User: The target is a putative quinol monooxygenase from an unclassified Amnibacterium.

Target sequence: MTSGEAVTLLVTLQAGAGSGNRLRDELATLAALSRADPGCVRYDVLEDLQVRDRFVLWEEWLDEASLVDHNTKPHVARFLEVAAALSAVPMEVQRLRRSA

Starting nanobody: QVQLVESGGGLVQAGGSLRLSCAASESILNLYSVGWFRQAPGPEREFVATIFINVGVAYYRNSVKGRFTISRDNAKNTVYLQMNNMKPEDTAVYYCAASRWMAFSRADNYDYWGQGTQVTVSS

Structure prediction before any mutation:
Amino acid sequence: MTSGEAVTLLVTLQAGAGSGNRLRDELATLAALSRADPGCVRYDVLEDLQVRDRFVLWEEWLDEASLVDHNTKPHVARFLEVAAALSAVPMEVQRLRRSA
Amino acid sequence: QVQLVESGGGLVQAGGSLRLSCAASESILNLYSVGWFRQAPGPEREFVATIFINVGVAYYRNSVKGRFTISRDNAKNTVYLQMNNMKPEDTAVYYCAASRWMAFSRADNYDYWGQGTQVTVSS
């Protein structure tokens, strides 16, 4: 029982009316900075092809400690403030384990 | 292991105000997210608000934006929900919830829960 160390997240965001381009740009900035954080294995911004201005962050972290440290970074705090202003609804986070 | 105790519920007339408190059994600096959910008659707990303790950023259900404010007092290990301009539809049992990692509007992302405090808004 040792394989639970890596952490995978899917984070879903929905921009408010007129905010899609701004949210996309802010997500790109967040991703670029976050890829440099220790323990970041993957940090991808995906766009939903069927729902306008819906985005998914696909994150993978080496371990929970790396994710906790990432969550303390100024670029995360800044993004949380910006996302609160640009989002139609609160973002959702799914914690996942790779099973295949 | 974190215990959360809500207080401040009660009866209020429409248009009135109440402030709920959620006292934690340990420093809230050990928690990433602390929030409020409510359950009206019916099966589902509904997200109200959450605050990220370390950064001070808050998120709200749209129907309470501008009327409710979530805040924290780190020295007292307490999170507050200030509820203004209350409406009969705000009637519910209000629950404080917390997580040691980032959680938003999904109840299943919160690991610790209080026992709830009743809020009743009369017309």
């Amino acid at each position: 029982m040792t394989s639970g160390e890596a952490v995978t997240l899917l984070v879903t965001l929905q921009a408010g009316a007129g905010s899609g381009n701004r949210l996309r740009d802010e997500l790109a900035t967040l991703a670029a900075l976050s890829r440099a954080d220790p323990g970041c294995v993957r940090y991808d911004v995906l766009e939903d092809l069927q729902v306008r201005d819906r985005f998914v962050l696909w994150e993978e972290w080496l371990d929970e400690a790396s994710l906790v440290d990432h969550n303390t970074k100024p670029h995360v705090a800044r993004f949380l403030e910006v996302a609160a202003a640009l989002s139609a609804v609160p973002m959702e986070v799914q914690r996942l384990r790779r099973s295949a | 292991q974190v215990q959360l105790v809500e207080s401040g519920g009660g009866l209020v007339q429409a248009g009135g105000s109440l402030r709920l408190s959620c006292a934690a059994s340990e420093s809230i600096l050990n928690l990433y997210s602390v929030g409020w959910f409510r359950q009206a008659p019916g099966p589902e707990r509904e997200f109200v608000a959450t605050i990220f303790i370390n950064v001070g950023v808050a998120y709200y259900r749209n129907s309470v934006k501008g009327r409710f404010t979530i805040s924290r007092d780190n020295a007292k290990n307490t999170v507050y929900l200030q509820m203004n301009n209350m409406k009969p539809e705000d009637t519910a049992v209000y629950y404080c919830a917390a997580s040691r990692w980032m959680a938003f509007s999904r109840a299943d992302n919160y690991d610790y829960w209080g026992q709830g405090t009743q809020v009743t808004v009369s017309s």

Advisor: All the structures and binding outcomes discussed here come from computer prediction, not from measurement.

User: Numbering each chain sequentially, what happens if the nanobody's Asn109, in CDR3, is swapped to Tyr?

Advisor: Predicted binding is reduced. Asn109 only grazes the target's Val93, yet with Tyr the nanobody has no reliable placement. The ring may fit poorly beside that strand. The starting design remains the current lead.

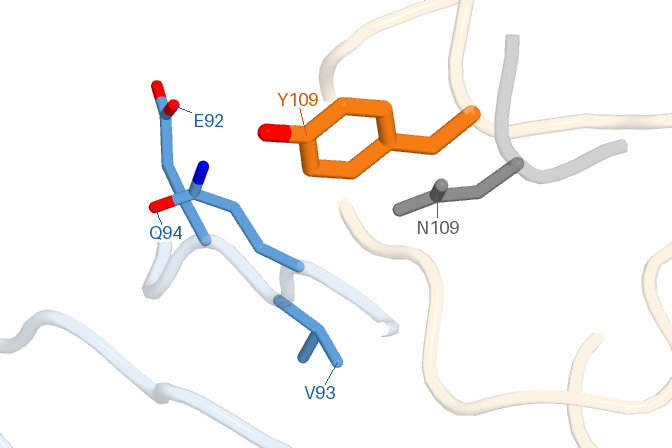
Asn109 to Tyr near target Glu92, Val93 and Gln94, with the old side chain gray, the new one orange and target residues blue. These views use one predicted model apiece and draw its polar contacts as dashes; some don't hold up in repeat predictions, and the text doesn't count them.

User: What about Met102 to Phe, Ser105 to Phe, Asp108 to Lys and Asn109 to Gly, all in CDR3?

Advisor: This mutant has reduced predicted binding and is dropped. Met102 originally rests on target Leu80, Ser105 and Asn109 skim the target, and Asp108 makes no lasting contact. No dependable complex emerges, so the responsible swap cannot be identified.

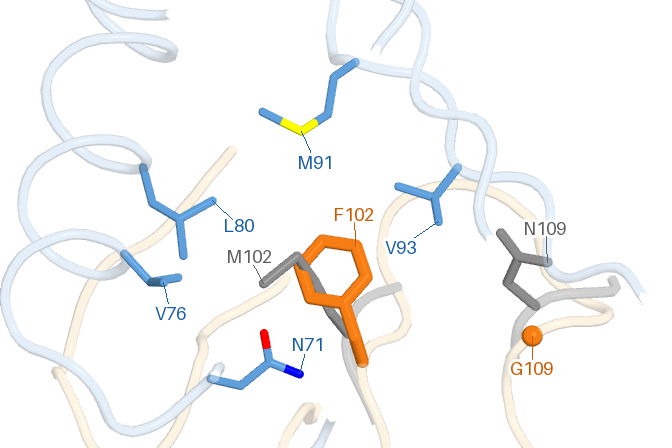
Met102 to Phe and Asn109 to Gly, with target Asn71, Val76, Leu80, Met91 and Val93.

User: And Tyr59 to Phe in CDR2, with Ala107 to Pro in CDR3?

Advisor: Predicted binding is improved, making this the current lead. Tyr59 hydrogen-bonds to the backbone of target Leu80 and Ala84. Phe gives up those bonds but lies against target Leu80, Ala83, Ala84 and Met91, a nonpolar patch that plausibly suits a bare ring. The binder's Ser105 also gains a hydrogen bond to the target's Met91 backbone. Position 107 makes no stable contact either way, but proline could stiffen the loop, so either swap may contribute.

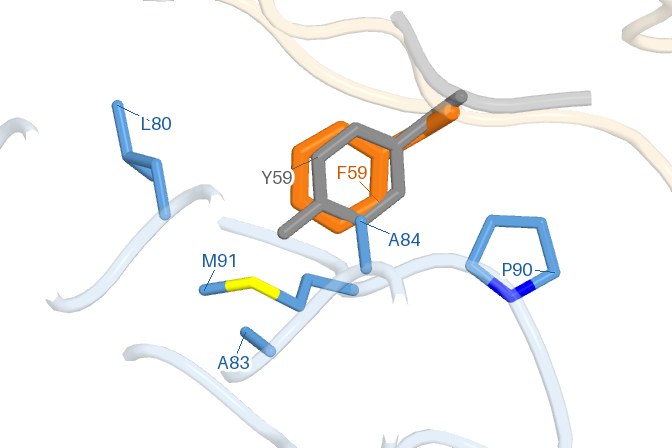
Tyr59 to Phe, with target Leu80, Ala83, Ala84, Pro90 and Met91.

User: From there, how about Tyr32 to Phe in CDR1, Phe52 to Tyr and Phe59 to Trp in CDR2, and Ser105 to Ile?

Advisor: Together they reduce predicted binding, so the current lead stands. Positions 32 and 52 still touch target Asn71 and Leu80, respectively. Trp59 leaves target Leu80 and Met91 for Ser87 and Pro90, while Ile105 trades the backbone bond for contact with target Pro90 and Glu92. The binder's Met102 also loses target Asn71, and its Phe104 loses Leu80. The added bulk may push CDR3 out of place.

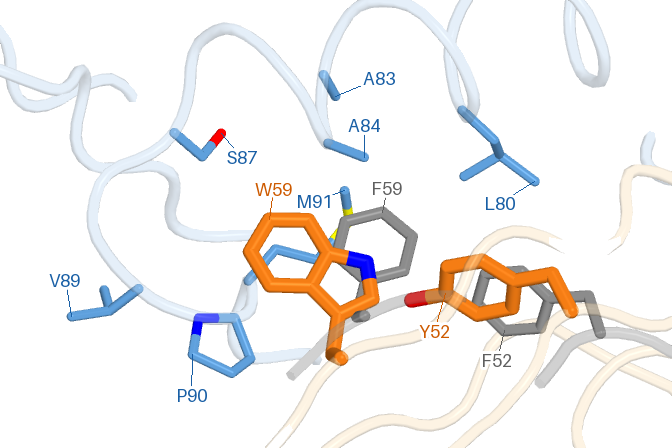
Phe59 to Trp and Phe52 to Tyr, with target Leu80, Ala83, Ala84, Ser87, Pro90 and Met91.

User: What does Arg106 to Lys in CDR3 do?

Advisor: It reduces predicted binding and is not kept. Arg106 lies against target Glu92, whereas Lys only brushes target Val93 and Gln94. The binder's Phe104 loses target Leu80, and its Ser105 loses the backbone bond. Keeping the positive charge is apparently not enough to hold this version of the loop.

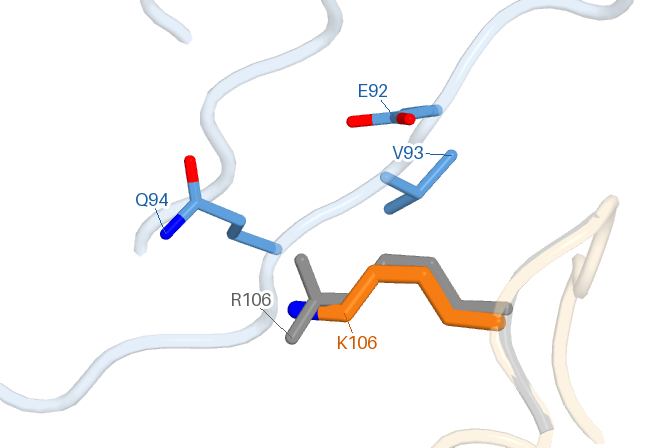
Arg106 to Lys, with target Glu92, Val93 and Gln94.

User: Next is Phe52 to Leu, Phe59 to Lys, Arg106 to Tyr and Asn109 to Ser.

Advisor: Predicted binding is sharply reduced, with no convincing arrangement of the complex. The current lead, which stays, uses both rings on target Leu80, Arg106 on target Glu92, and Asn109 to hydrogen-bond the target's Val93 backbone. A charge on the nonpolar patch could be costly, but any of these swaps may be involved.

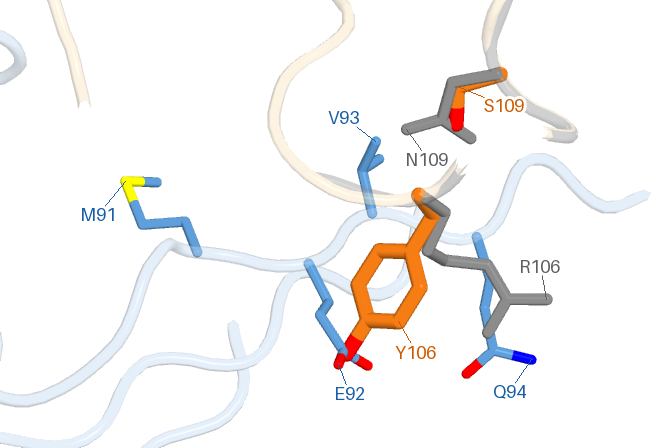
Arg106 to Tyr and Asn109 to Ser, overlaid on the earlier design's pose, with target Met91, Glu92, Val93 and Gln94.

User: What about Asn109 to Val by itself?

Advisor: Predicted binding is greatly reduced, and the swap is discarded. Valine's side chain cannot replace the hydrogen bond from Asn109 to the target's Val93 backbone, and the nanobody finds no settled position. Taken with the Tyr mutant, this suggests a preference for a flexible side chain that can donate a hydrogen bond.

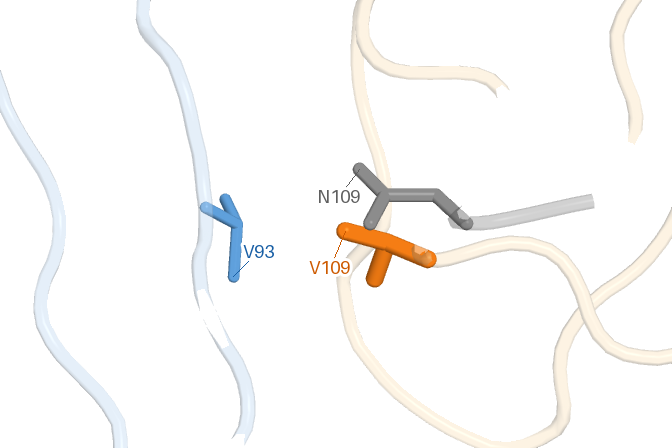
Asn109 to Val beside target Val93.

User: And Tyr32 to Ile?

Advisor: Predicted binding is essentially unchanged, so the current lead keeps Tyr. That ring rests on target Asn71, while Ile makes no consistent contact, which suggests the interaction contributes little.

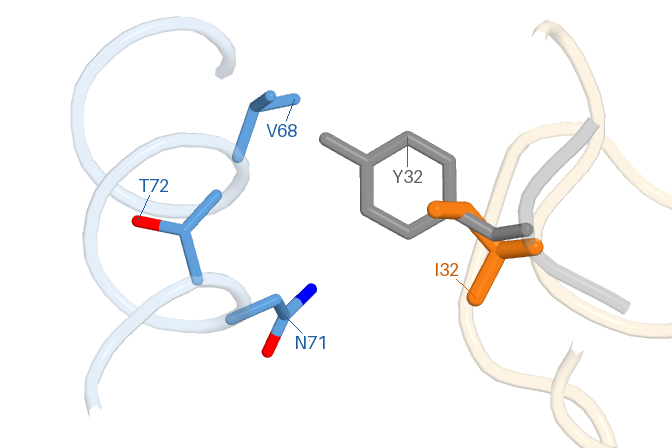
Tyr32 to Ile, with target Val68, Asn71 and Thr72.

User: What if Phe59 goes back to Tyr, along with Phe104 to Leu in CDR3?

Advisor: The pair reduces predicted binding and is set aside. Tyr59 regains a hydrogen bond to the target's Leu80 backbone. However, Phe104 spans target Leu80, Met91 and Val93, and Leu reaches only Pro90 and Met91. The binder also loses the Ser105 bond and the contact between its Met102 and target Asn71. A ring at 104 may bridge helix and strand better, though that swap is not tested alone.

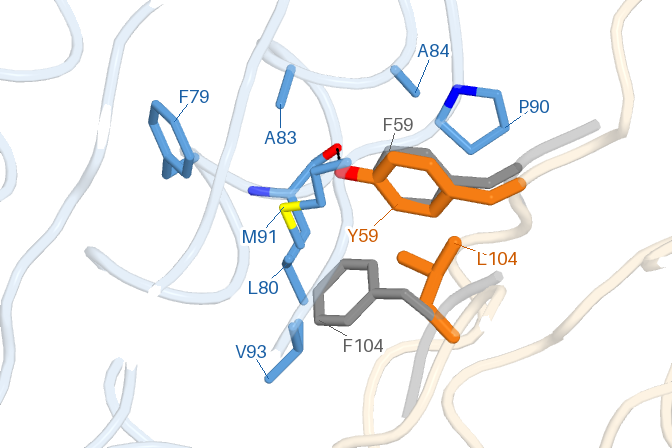
Phe59 to Tyr and Phe104 to Leu, with target Leu80, Ala83, Ala84, Pro90, Met91 and Val93.

User: How does Trp101 to Glu in CDR3 fare?

Advisor: Predicted binding is improved, and this mutant becomes the current lead. Trp101 leans on target Val93 and Arg95, whereas Glu forms a salt bridge with Arg95. It also sits near the like-charged target Glu64, but the attraction seems to outweigh that repulsion and the loss of the ring.

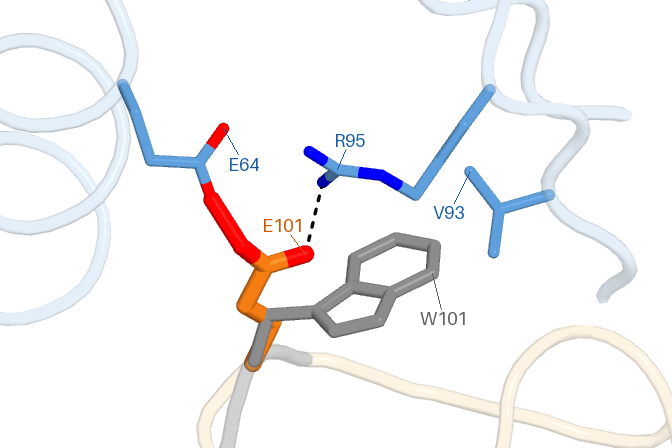
Trp101 to Glu, with target Glu64, Val93 and Arg95.

User: Then Phe52 to Ile together with Met102 to Phe?

Advisor: This also improves predicted binding and takes over as the current lead. Ile52 maintains contact with target Leu80, and Phe102 adds target Val76 to the Asn71 and Leu80 that Met touched. The binder's Phe59 picks up target Pro90, although its Tyr32 and Ser105 lose their bonds to the target backbone. A smaller residue at 52 may leave room for the ring at 102.

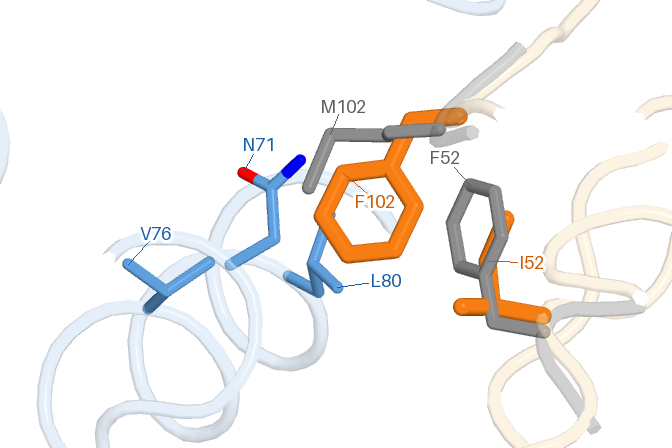
Met102 to Phe and Phe52 to Ile, with target Asn71, Val76 and Leu80.

User: What about Leu29 to Ser in CDR1, Asn54 to Ser in CDR2, Arg106 to Lys and Asn109 to Lys?

Advisor: The result is improved predicted binding, and all of these swaps carry into the current lead. Neither serine holds a contact. Lys106 adds a salt bridge to the contact Arg made with target Glu92, and Lys109 hydrogen-bonds to the target's Val93 backbone, which Asn had come to touch only lightly.

The binder's Phe102 now reaches target Leu9, Leu67 and Val93, apparently settling between helix and strands. Meanwhile, Ile52 loosens from target Leu80, Phe59 leaves target Met91, and Glu101 lies less snugly on target Arg95. No single swap can take the credit, and since Lys106 alone was unfavorable earlier, its value seems to depend on its surroundings.

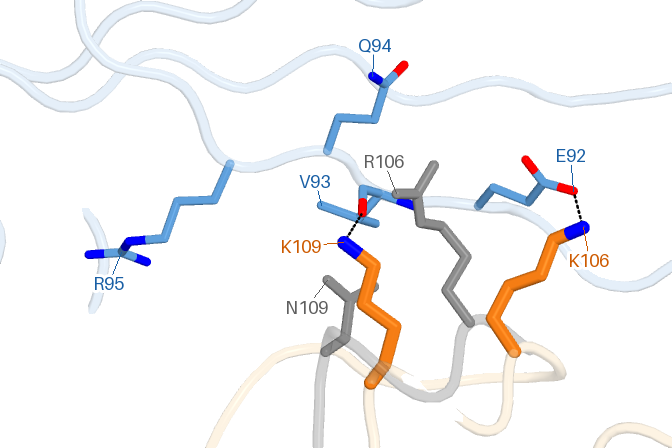
Arg106 to Lys and Asn109 to Lys, with target Glu92, Val93, Gln94 and Arg95.

User: And Ser105 to Gly with Lys106 to Leu?

Advisor: Predicted binding is strongly reduced, leaving the current lead in place. Leu106 still touches target Glu92 but cannot form the salt bridge, and Gly105 keeps little of serine's contact with target Pro90. The binder's Phe59 recovers target Met91, but its framework Asn62 loses a bond to the target's Ala88 backbone. The missing charge and a floppier loop could both matter.

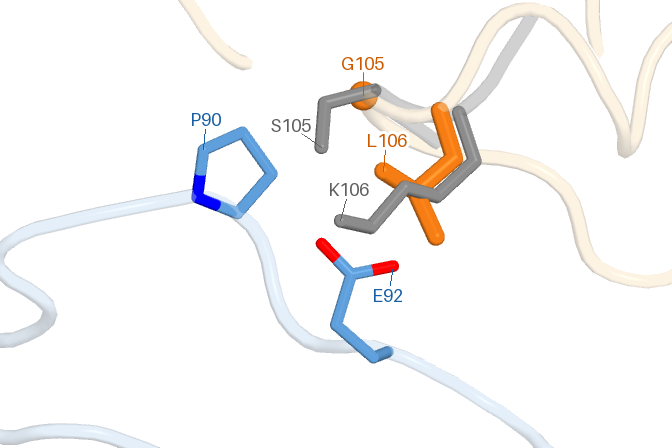
Lys106 to Leu and Ser105 to Gly, with target Pro90 and Glu92.

User: What happens on returning Ile52 to Phe?

Advisor: Predicted binding is heavily reduced, so Ile stays. It scarcely touches target Leu80, yet restoring the ring leaves no credible binding position. Phe52 was tolerated alongside the binder's Met102, so rings at both 52 and 102 may crowd each other. That would also fit the early mutant that carried both.

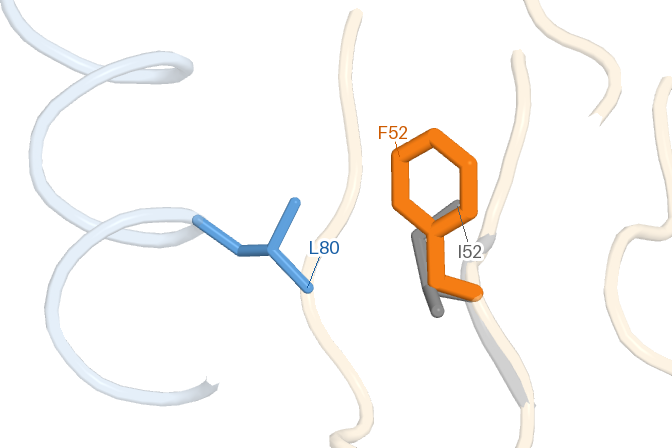
Ile52 to Phe, overlaid on the earlier design's pose, with target Leu80.

User: How about Phe59 to Ile and Ser105 to Pro?

Advisor: These greatly reduce predicted binding and are not adopted. Phe59 covers target Ala83, Ala84 and Pro90, with Ser105 also against Pro90, but the mutant cannot be placed reliably. Ile may cover that surface poorly, or proline may distort CDR3.

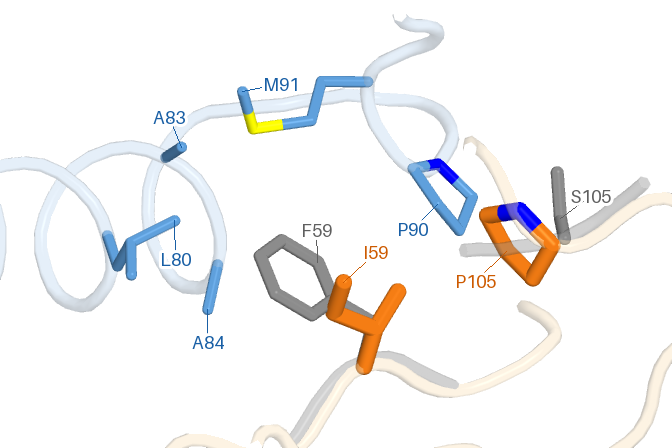
Phe59 to Ile and Ser105 to Pro, overlaid on the earlier design's pose, with target Leu80, Ala83, Ala84, Pro90 and Met91.

User: And Val57 to Thr with Phe59 to Val, both in CDR2?

Advisor: Predicted binding is much reduced, and the current lead holds. Val57 normally sits on target Leu80 and Glu81. Thr adds polarity there while Val59 removes the neighboring ring, and either could explain why no well-defined complex appears.

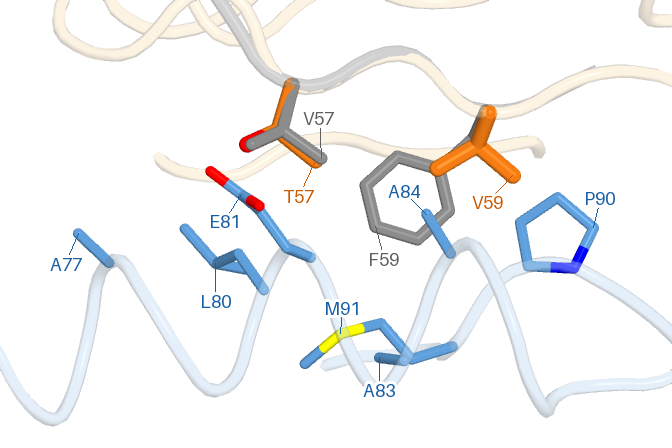
Phe59 to Val and Val57 to Thr, overlaid on the earlier design's pose, with target Leu80, Glu81, Ala83, Ala84 and Pro90.

User: What does Tyr32 to Asp do?

Advisor: It leaves predicted binding about unchanged and is not carried forward. Tyr32 now just skims target Leu80, and Asp has no persistent contact. The binder's Phe102 shifts from target Leu9, Leu67 and Val93 to Leu80, and its Phe59 regains target Met91. The contacts do not show why this rearrangement is neutral.

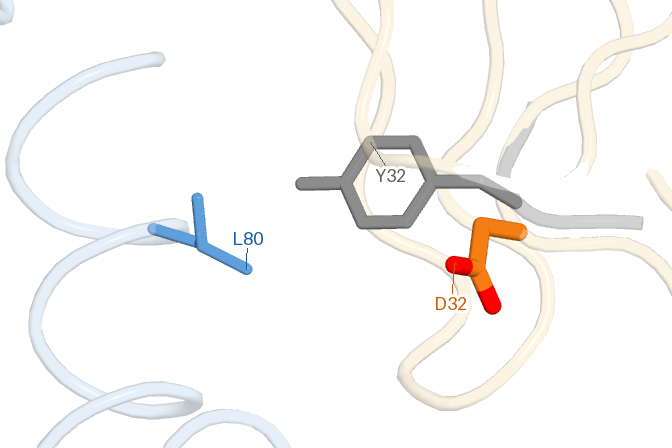
Tyr32 to Asp near target Leu80.

User: What about Ile52 to Val, Val57 to Thr, Phe59 to His and Phe102 to Leu?

Advisor: Predicted binding is reduced by a wide margin, so none is kept. The swaps shrink or add polarity to the residues facing the target's Leu80 helix, and remove the ring lying against target Leu9, Leu67, Asn71 and Val93. With no trustworthy structure, their effects cannot be separated.

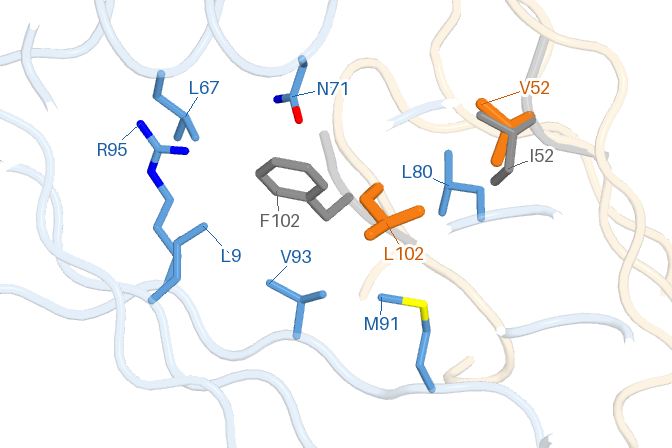
Phe102 to Leu and Ile52 to Val, overlaid on the earlier design's pose, with target Leu9, Leu67, Asn71, Leu80 and Val93.

User: And Ile52 to Thr with Phe59 to Gly?

Advisor: This mutant's predicted binding is severely reduced, with no consistent placement, and the current lead stays. Thr makes a slight contact with target Leu80 more polar, and Gly leaves no side chain to cover target Ala83, Ala84 and Pro90. The missing ring seems the likelier cause, though it is not isolated.

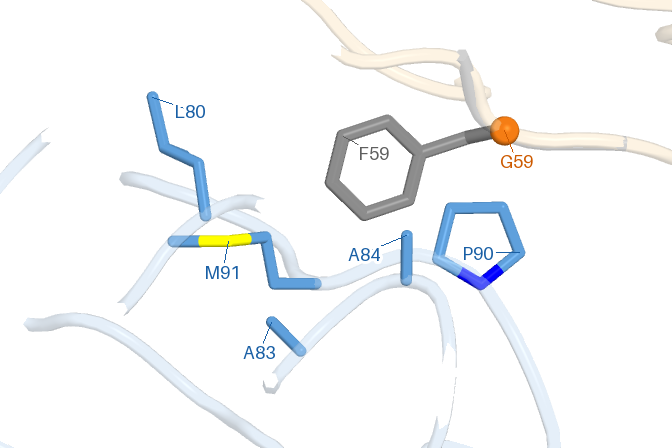
Phe59 to Gly, overlaid on the earlier design's pose, with target Leu80, Ala83, Ala84, Pro90 and Met91.

User: Which design comes out best overall?

Advisor: It is the current lead, which carries Leu29 to Ser, Phe52 to Ile, Asn54 to Ser, Tyr59 to Phe, Trp101 to Glu, Met102 to Phe, Arg106 to Lys, Ala107 to Pro and Asn109 to Lys. Its predicted binding is greatly improved over the start, and its interface is modelled with confidence.

Final nanobody: QVQLVESGGGLVQAGGSLRLSCAASESISNLYSVGWFRQAPGPEREFVATIIISVGVAFYRNSVKGRFTISRDNAKNTVYLQMNNMKPEDTAVYYCAASREFAFSKPDKYDYWGQGTQVTVSS

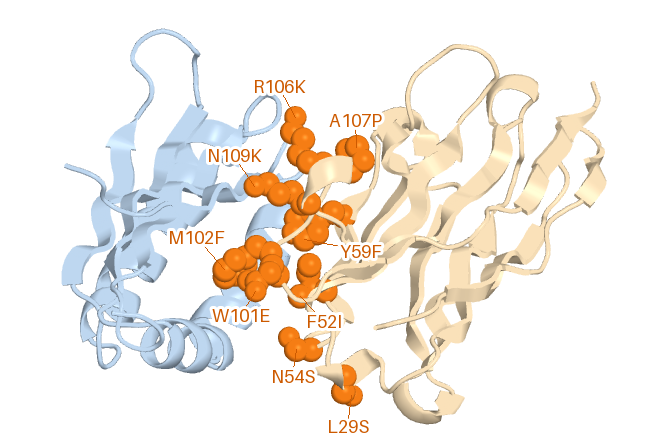
The whole final complex, with the target pale blue, the binder pale orange and side chains that differ from the start as orange spheres.

User: So what does this target want from a binder?

Advisor: The predictions favor a nonpolar center with matched charges alongside. The binder's Phe59 covers target Ala83, Ala84 and Pro90, its Phe102 reaches target Leu9, Leu67 and Val93, and its Phe104 spans target Leu80, Met91 and Val93. The binder's Val55 and Val57 line the helix, while Phe47, Ser105 and Asn62 meet the target loop around Ala88 and Pro90.

Along the strand, they favor an acid at binder position 101 for target Arg95, a positive side chain at 106 for target Glu92, and a flexible hydrogen-bond donor at 109 for the target's Val93 backbone. Position 32 appears tolerant.

They disfavor Phe at 52 once 102 is Phe, and Tyr or Val at 109. Replacing Phe59 or Phe104, or removing the charge at 106, also looks unfavorable, though that evidence comes only from combined swaps.